Student: The target is a DUF2325 domain-containing protein from Desulfovibrionaceae, with this sequence: MCVTLIGGMDRLKPEYIAAAKEGGHSLKCISRNERNFMDKIGNPDRVIVFTNKISHEAKRKAMQLARSRNIPIHMVHSCGVSSLRECLRSS

The starting minibinder is: NEEEDAGMSEEDKRMFERAFVRVFNRIYTQQFQEAFDKYGDKAMDAADDKMHKNKPDIKREARKIFKKLRGEGKDKEIDEEFEKKIKKMLGL

Co-folded model of the target and the binder:
């Protein structure tokens, strides 16, 4: 699957990508500090949002875009690699 | 806290974390979506804050349930019991 992850820790980006690859997924990581992430979400098969330290506005816009494009979205209260694995495994 | 994990093997700790993450995040996403759909931006922010505020207490209670069910050999009931407890603590 093609998955877009919004948020998380920039230093963990290689680990996020490796964990997704283990599950057979390609992962695009968008930094929590990205101002115009809406243009970068694309049209993935799934959107995952690590909600730790991300603005309410960013969460709203991600939800709005995913709903309008009929893309499954998961809000994850964590930033850990194991949380990403579990989210990818269960959906 | 370390005392709350007492009596759990490393496998138990991993099983607990996986189940808790799975169930809590499902409810979190549902509450966020419901608030977004029905009540708009401020309700969405309030729902998010409520989930964040209650997560530590919810996790503590879920750990108690996990230990009990593991000790009784009722591993298949963990997700359902987590969901029931989390919804009850959130008034859902």

All structures and binding changes here come from a model's predictions of the interface, with nothing measured. What does N25Q+Y28T do to the binder?

Tutor: Both residues lie on its first helix, with no assignable partners because the starting design has no reliable placement on the target. The variant is disfavored by the calculation. It cannot be placed reliably either, so contacts offer no explanation, and the start remains the parent sequence.

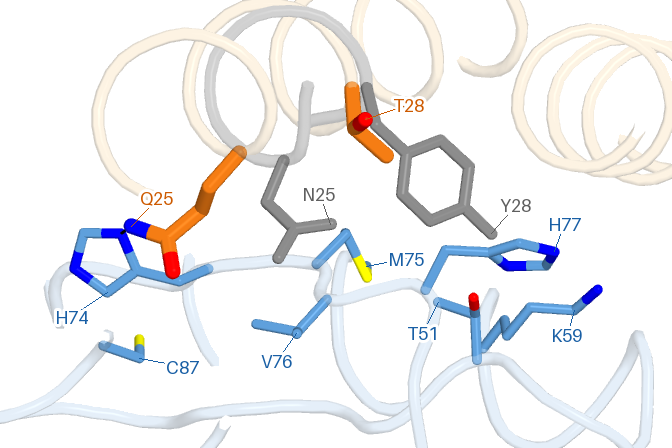
N25Q+Y28T near target T51, M75, V76 and H77, with old side chains gray, new ones orange and target residues blue. The close-ups each come from a single predicted structure, whose polar contacts are dashed; the text counts only contacts that most of the models share.

Student: What about K55Y, on the second helix?

Tutor: K55 likewise has no defined partner. This mutation is predicted to improve binding greatly and gives the new parent sequence. The binder now takes a definite position, with Y55 against H77 in a target loop. An aromatic ring probably offers histidine a better packing surface than flexible lysine does.

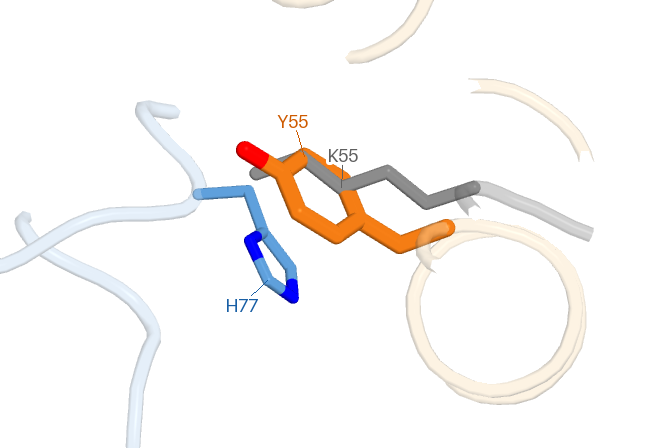
K55Y beside target H77.

Student: From there, how does Y28I+Y55F fare?

Tutor: Y28 hydrogen-bonds to target T51 and packs against T51, M75 and H77, the last shared with Y55. The pair is inferior by the score. I28 touches target M75, V76 and H77, and F55 still meets H77. Losing either hydroxyl, or introducing isoleucine's branched shape, could be responsible.

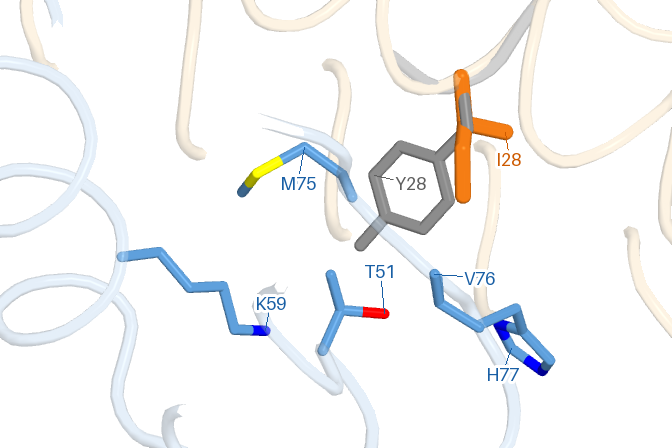
Y28I among target T51, M75, V76 and H77.

Student: And V21A+D41G?

Tutor: V21, on the first helix, rests against target S83 and E86, while D41, on the second, forms a salt bridge with target R60. The changes are predicted to impair binding. A21 has no consistent partner and G41 only grazes R60, so the smaller residues probably give up useful contact.

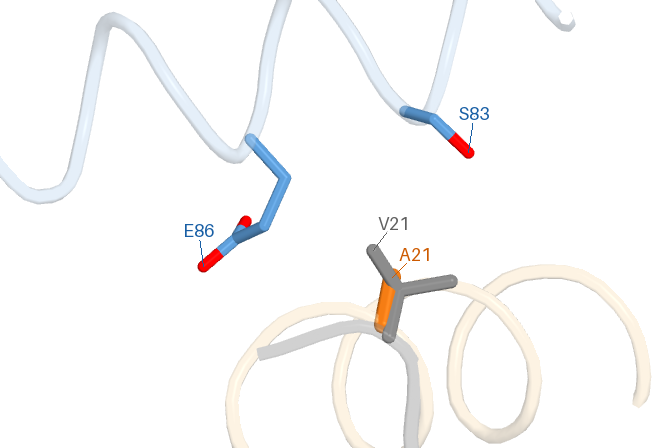
V21A near target S83 and E86.

Student: What happens with V21D+D41P at the same positions?

Tutor: The same packing and salt bridge are at stake. This pair is favored by the calculation and joins K55Y in the parent sequence. D21 hydrogen-bonds to target S83, and P41 lies against target R60 without the charge pairing. Aspartate suits a serine hydroxyl, and proline may steady the beginning of the second helix, but their contributions cannot be separated.

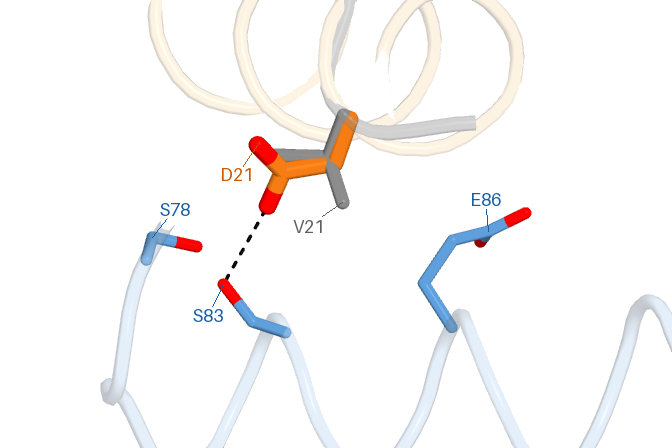
V21D with target S78, S83 and E86.

Student: How about F36W+D37L, late in the first helix?

Tutor: F36 lies across M63, Q64 and R67 on a target helix, and D37 makes a salt bridge to that arginine. The variant is predicted to be damaging. W36 additionally reaches target R60, while L37 merely packs against R67. The larger ring may not make up for the lost charge pair.

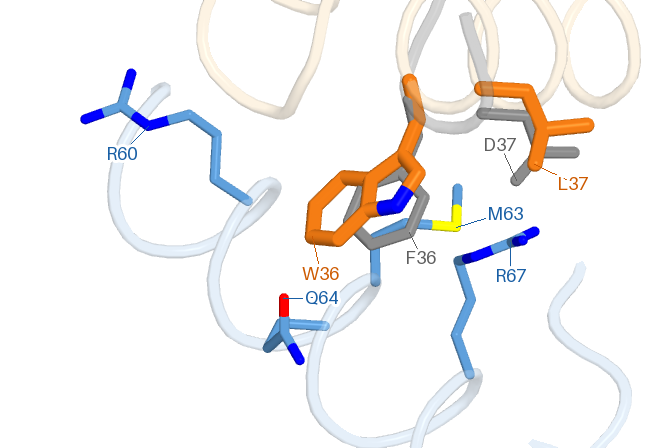
F36W+D37L against target R60, M63, Q64 and R67.

Student: Earlier in that helix, what does R18P+R22N do?

Tutor: Both arginines form salt bridges with target E86, although R18 also sits near the like-charged target R89. The calculation disfavors replacing them. P18 and N22 scarcely reach E86, which suggests a cost from losing the attraction, and proline may also distort the helix.

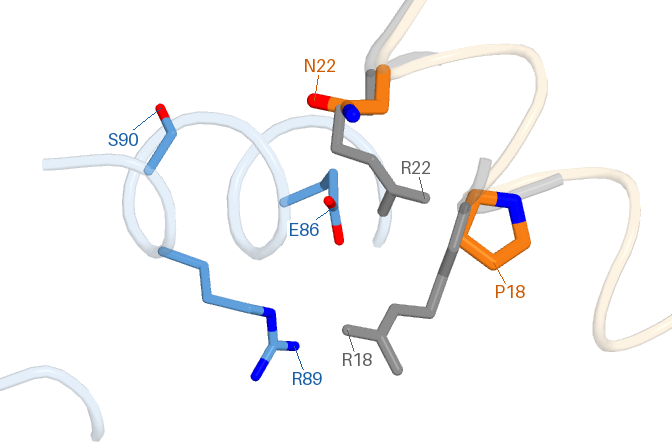
R18P+R22N near target E86, R89 and S90.

Student: What comes of D21N+N25A?

Tutor: D21 bonds to target S83, while N25 touches target V76 and hydrogen-bonds to the backbone of H77. Binding is predicted to be severely impaired. N21 keeps the serine bond, but A25 only brushes target M75 and V76. The missing backbone bond is a plausible cause, though removing the charge at position 21 may contribute.

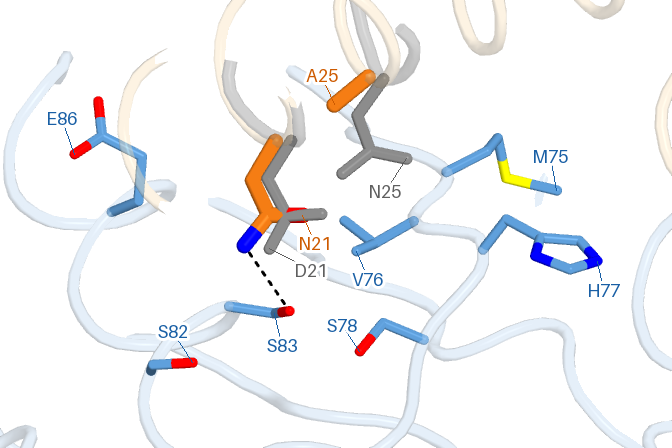
D21N+N25A alongside target M75, V76, H77 and S83.

Student: And M44W+Y55N, both on the second helix?

Tutor: M44 nestles among target K59, R60 and M63, and Y55 meets target H77. This variant is far inferior by the score. It has no dependable bound arrangement, so new contacts cannot be read. Tryptophan may crowd its site, while asparagine removes the ring that first gave a defined complex.

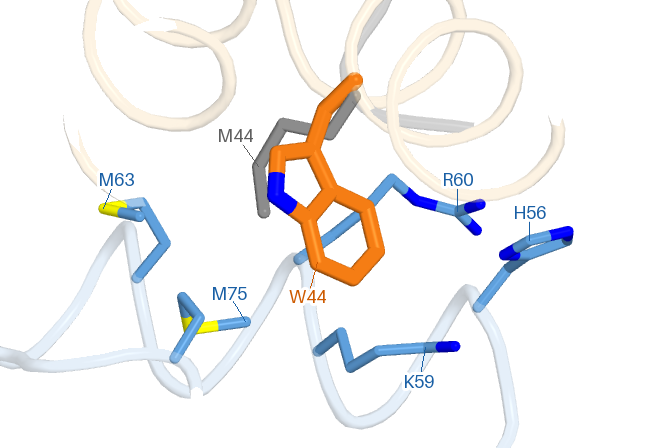
M44W laid onto the parent's pose, near target K59, R60 and M63.

Student: What about R18G+M44Q?

Tutor: R18 pairs with target E86, and M44 occupies that same patch on the target helix. The calculation strongly disfavors the combination. The binder sits differently, with G18 lacking a steady contact and Q44 bonding to the backbone of target I73. Giving up a salt bridge and nonpolar packing together probably undermines the earlier arrangement.

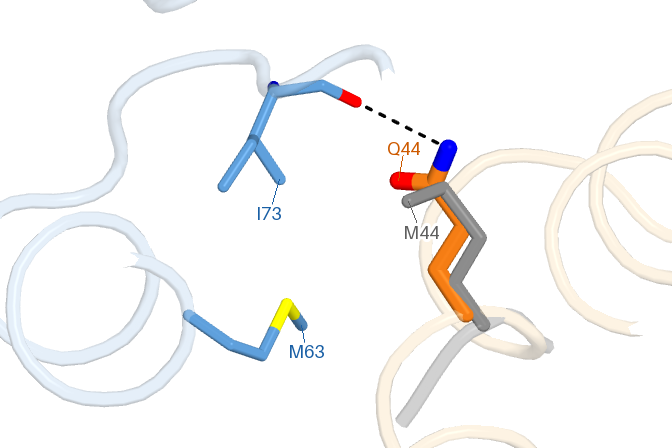
M44Q near target M63 and I73, with the old binder laid onto the new pose.

Student: What does M44Y do alone?

Tutor: Methionine again starts against target K59, R60 and M63. The mutation is predicted to be highly damaging. Of those partners Y44 keeps only R60, and binder F32 and P41 lose their contacts with K59 and R60, respectively. A flexible nonpolar chain seems to fit among these long side chains better than a rigid ring.

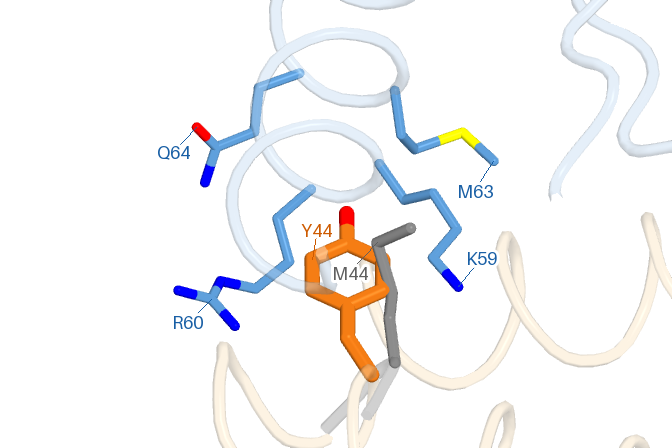
M44Y among target K59, R60, M63 and Q64.

Student: And Q33V alone?

Tutor: Q33, on the first helix, touches target M63. The change is predicted to be tolerated, with essentially no difference, and is not carried forward. V33 touches the same methionine, so the amide appears dispensable.

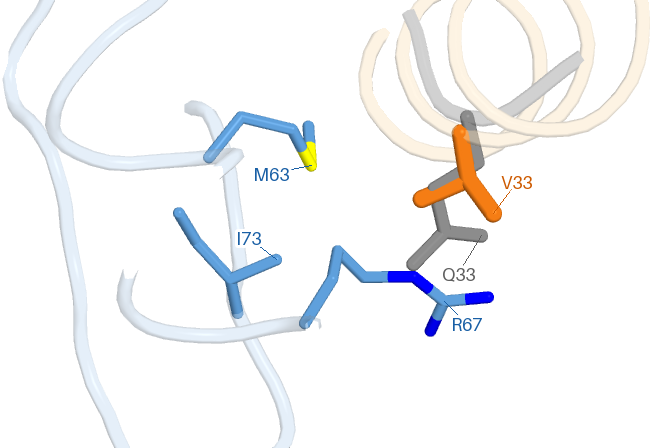
Q33V near target M63, R67 and I73.

Student: How does D45Q+D48E turn out?

Tutor: These second-helix aspartates both touch target H56, with D45 forming a salt bridge to target R60 and D48 to K59. The pair is inferior by the score. Both new residues hydrogen-bond to H56, and E48 keeps its bridge, but the R60 bridge disappears. So do the bonds from binder D49 and H52 to target H56 and H77, and these losses may outweigh the gains.

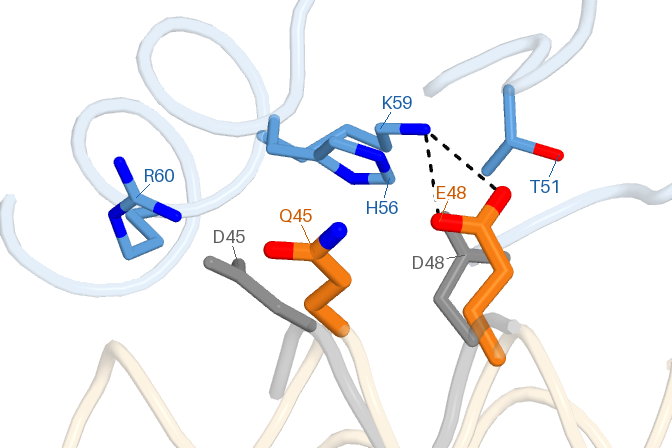
D45Q+D48E facing target H56, K59 and R60.

Student: What about F36Y+M51F?

Tutor: F36 covers target M63, Q64 and R67, whereas M51, on the binder's second helix, has no regular target partner. The variant is predicted to impair binding. Y36 keeps the same neighbors and F51 gains none. Elsewhere binder F32 loses target K59 and binder D48 gains a bond to target H56, leaving no clear explanation.

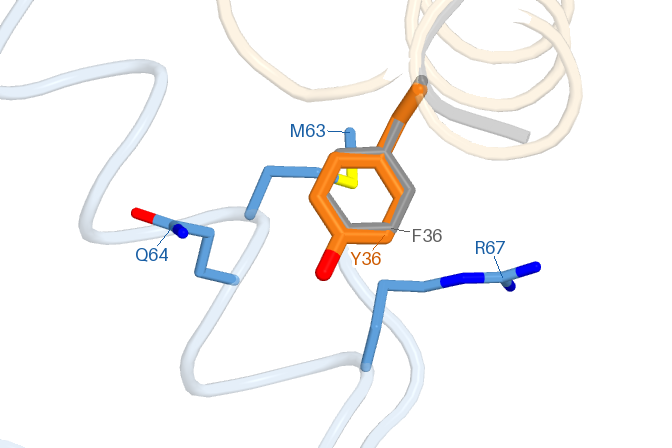
F36Y against target M63, Q64 and R67.

Student: And N25D+Y55K?

Tutor: N25 contacts target V76 and the H77 backbone, and Y55 leans on that same histidine. These mutations are heavily disfavored by the calculation. D25 preserves its contacts, but K55 hardly reaches H77. That fits the earlier benefit of tyrosine over lysine, although the new charge at position 25 may also cost something.

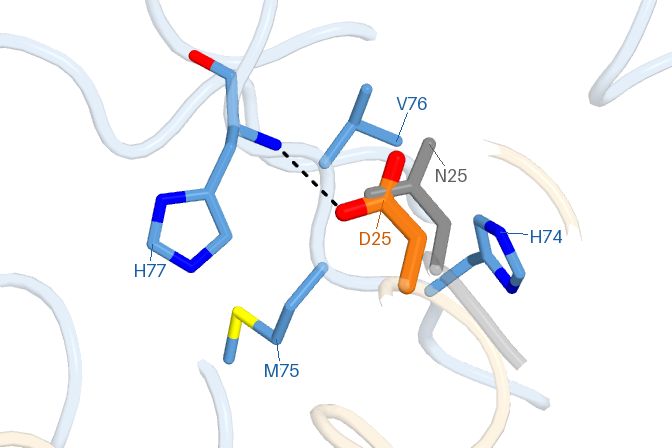
N25D beside target H74, M75, V76 and H77.

Student: What is the effect of F32I+M44Y?

Tutor: F32, on the first helix, contacts target K59 and M75, while M44 meets K59, R60 and M63. The result is much inferior by the score. I32 touches M63 instead, Y44 loses M63, and binder Y28 slips off target V76. M44Y is already costly alone, so the effect of F32I remains uncertain.

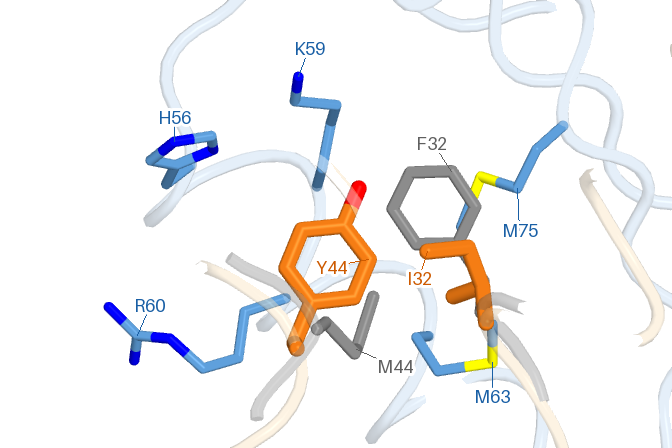
F32I+M44Y with target K59, R60, M63 and M75.

Student: How about P41Y+Y55Q?

Tutor: P41 rests on target R60, and Y55 on target H77. The pair is predicted to impair binding sharply. Y41 spreads across target R60, M63 and Q64, and Q55 still touches H77, but binder D21 and R22 lose their polar links to target S83 and E86. Added bulk may shift the binder, and glutamine may be a poor substitute for a ring.

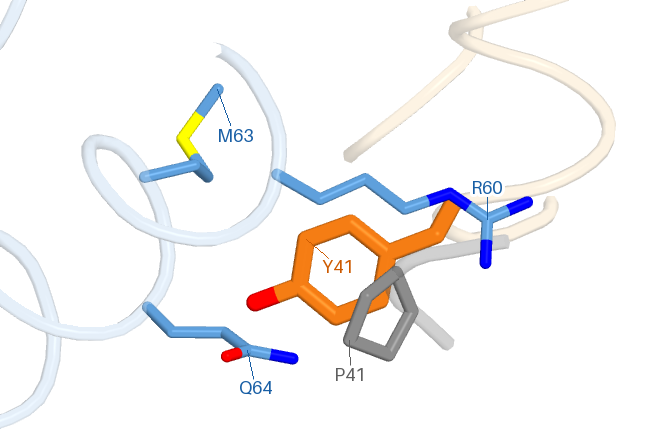
P41Y near target R60, M63 and Q64.

Student: What does F36Q+M44E do?

Tutor: The old residues share target M63, with F36 also touching Q64 and R67, and M44 touching K59 and R60. The variant is predicted to be very damaging. Q36 keeps its neighbors and hydrogen-bonds to R67, but E44 retains only R60, without a salt bridge. Despite its positive charges, this patch seems to prefer nonpolar groups against its methionine and the carbon stems of lysine and arginine.

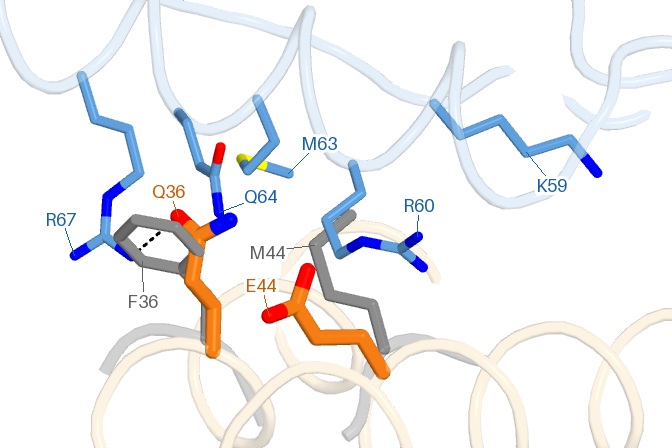
F36Q+M44E along target K59, R60, M63, Q64 and R67.

Student: And Y28L+Q33V?

Tutor: Y28 bonds to target T51 and packs against T51, M75, V76 and H77, while Q33 touches target M63. The combination is predicted to be advantageous and becomes the parent sequence. L28 gives up T51 but keeps the other partners, and V33 stays on M63. Binder R22 now reaches target S90, and binder D48 adds contacts with target H56 and K59.

Because Q33V alone is neutral, Y28L probably supplies the gain. Leucine may suit the nonpolar target strand at M75 and V76. Isoleucine reaches the same residues in the disfavored Y28I+Y55F, but it is less comfortable in a helix, and Y55F clouds that comparison.

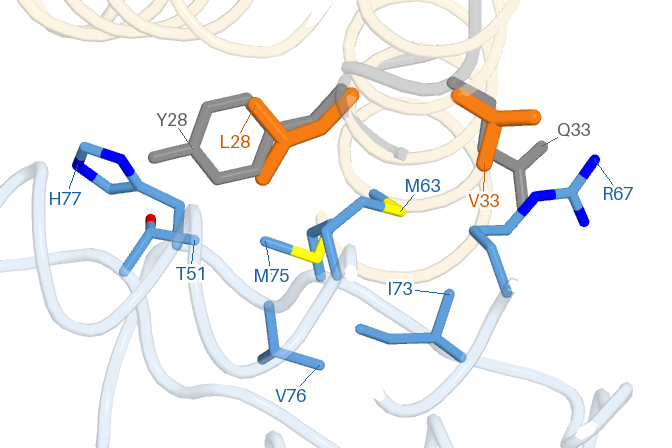
Y28L+Q33V with target T51, M63, M75, V76 and H77.

Student: Which design is best overall?

Tutor: The one carrying V21D+Y28L+Q33V+D41P+K55Y. It is far superior to the start by the score, and its interface is confidently predicted. Its sequence is: NEEEDAGMSEEDKRMFERAFDRVFNRILTQQFVEAFDKYGPKAMDAADDKMHKNYPDIKREARKIFKKLRGEGKDKEIDEEFEKKIKKMLGL

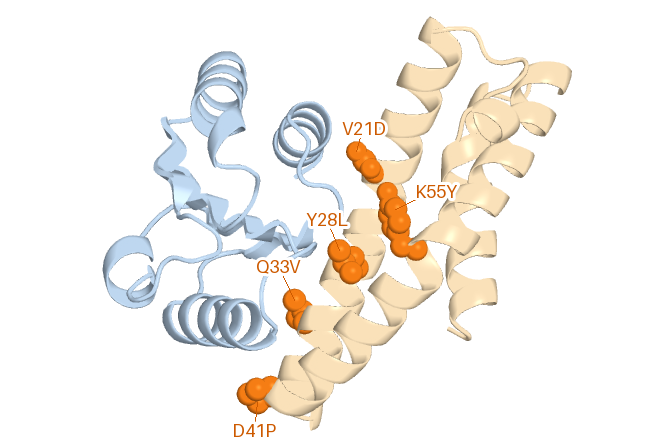
The final complex, with the target pale blue, the binder pale orange and side chains that differ from the start as orange spheres.

Student: So what does this target want from a binder?

Tutor: The predictions favor a nonpolar center with polar partners around it. The clearest preferences are tyrosine at binder position 55, against target H77, and flexible methionine at 44, among target K59, R60 and M63. Leucine is favored at 28, over target M75 and V76. Binder F24, F32 and F36 extend the packing, and position 33 accepts glutamine or valine. Small polar side chains, N25 and the unvaried T29, hydrogen-bond to the target backbone at H77 and M75.

Around that center, the favored design pairs binder R18 and R22 with target E86, and binder D21 with target S83. Its acidic D37, D45 and D48 meet target R67, R60 and K59, with compact P41 also beside R60. Support for these comes from paired mutations, so their individual importance is less certain.

The predictions argue against bulky rings or polar residues at 44, nonaromatic residues at 55, shortening N25 and removing the arginines facing target E86. Extra contacts alone are a poor guide, since several variants gain them and are still predicted to bind less well.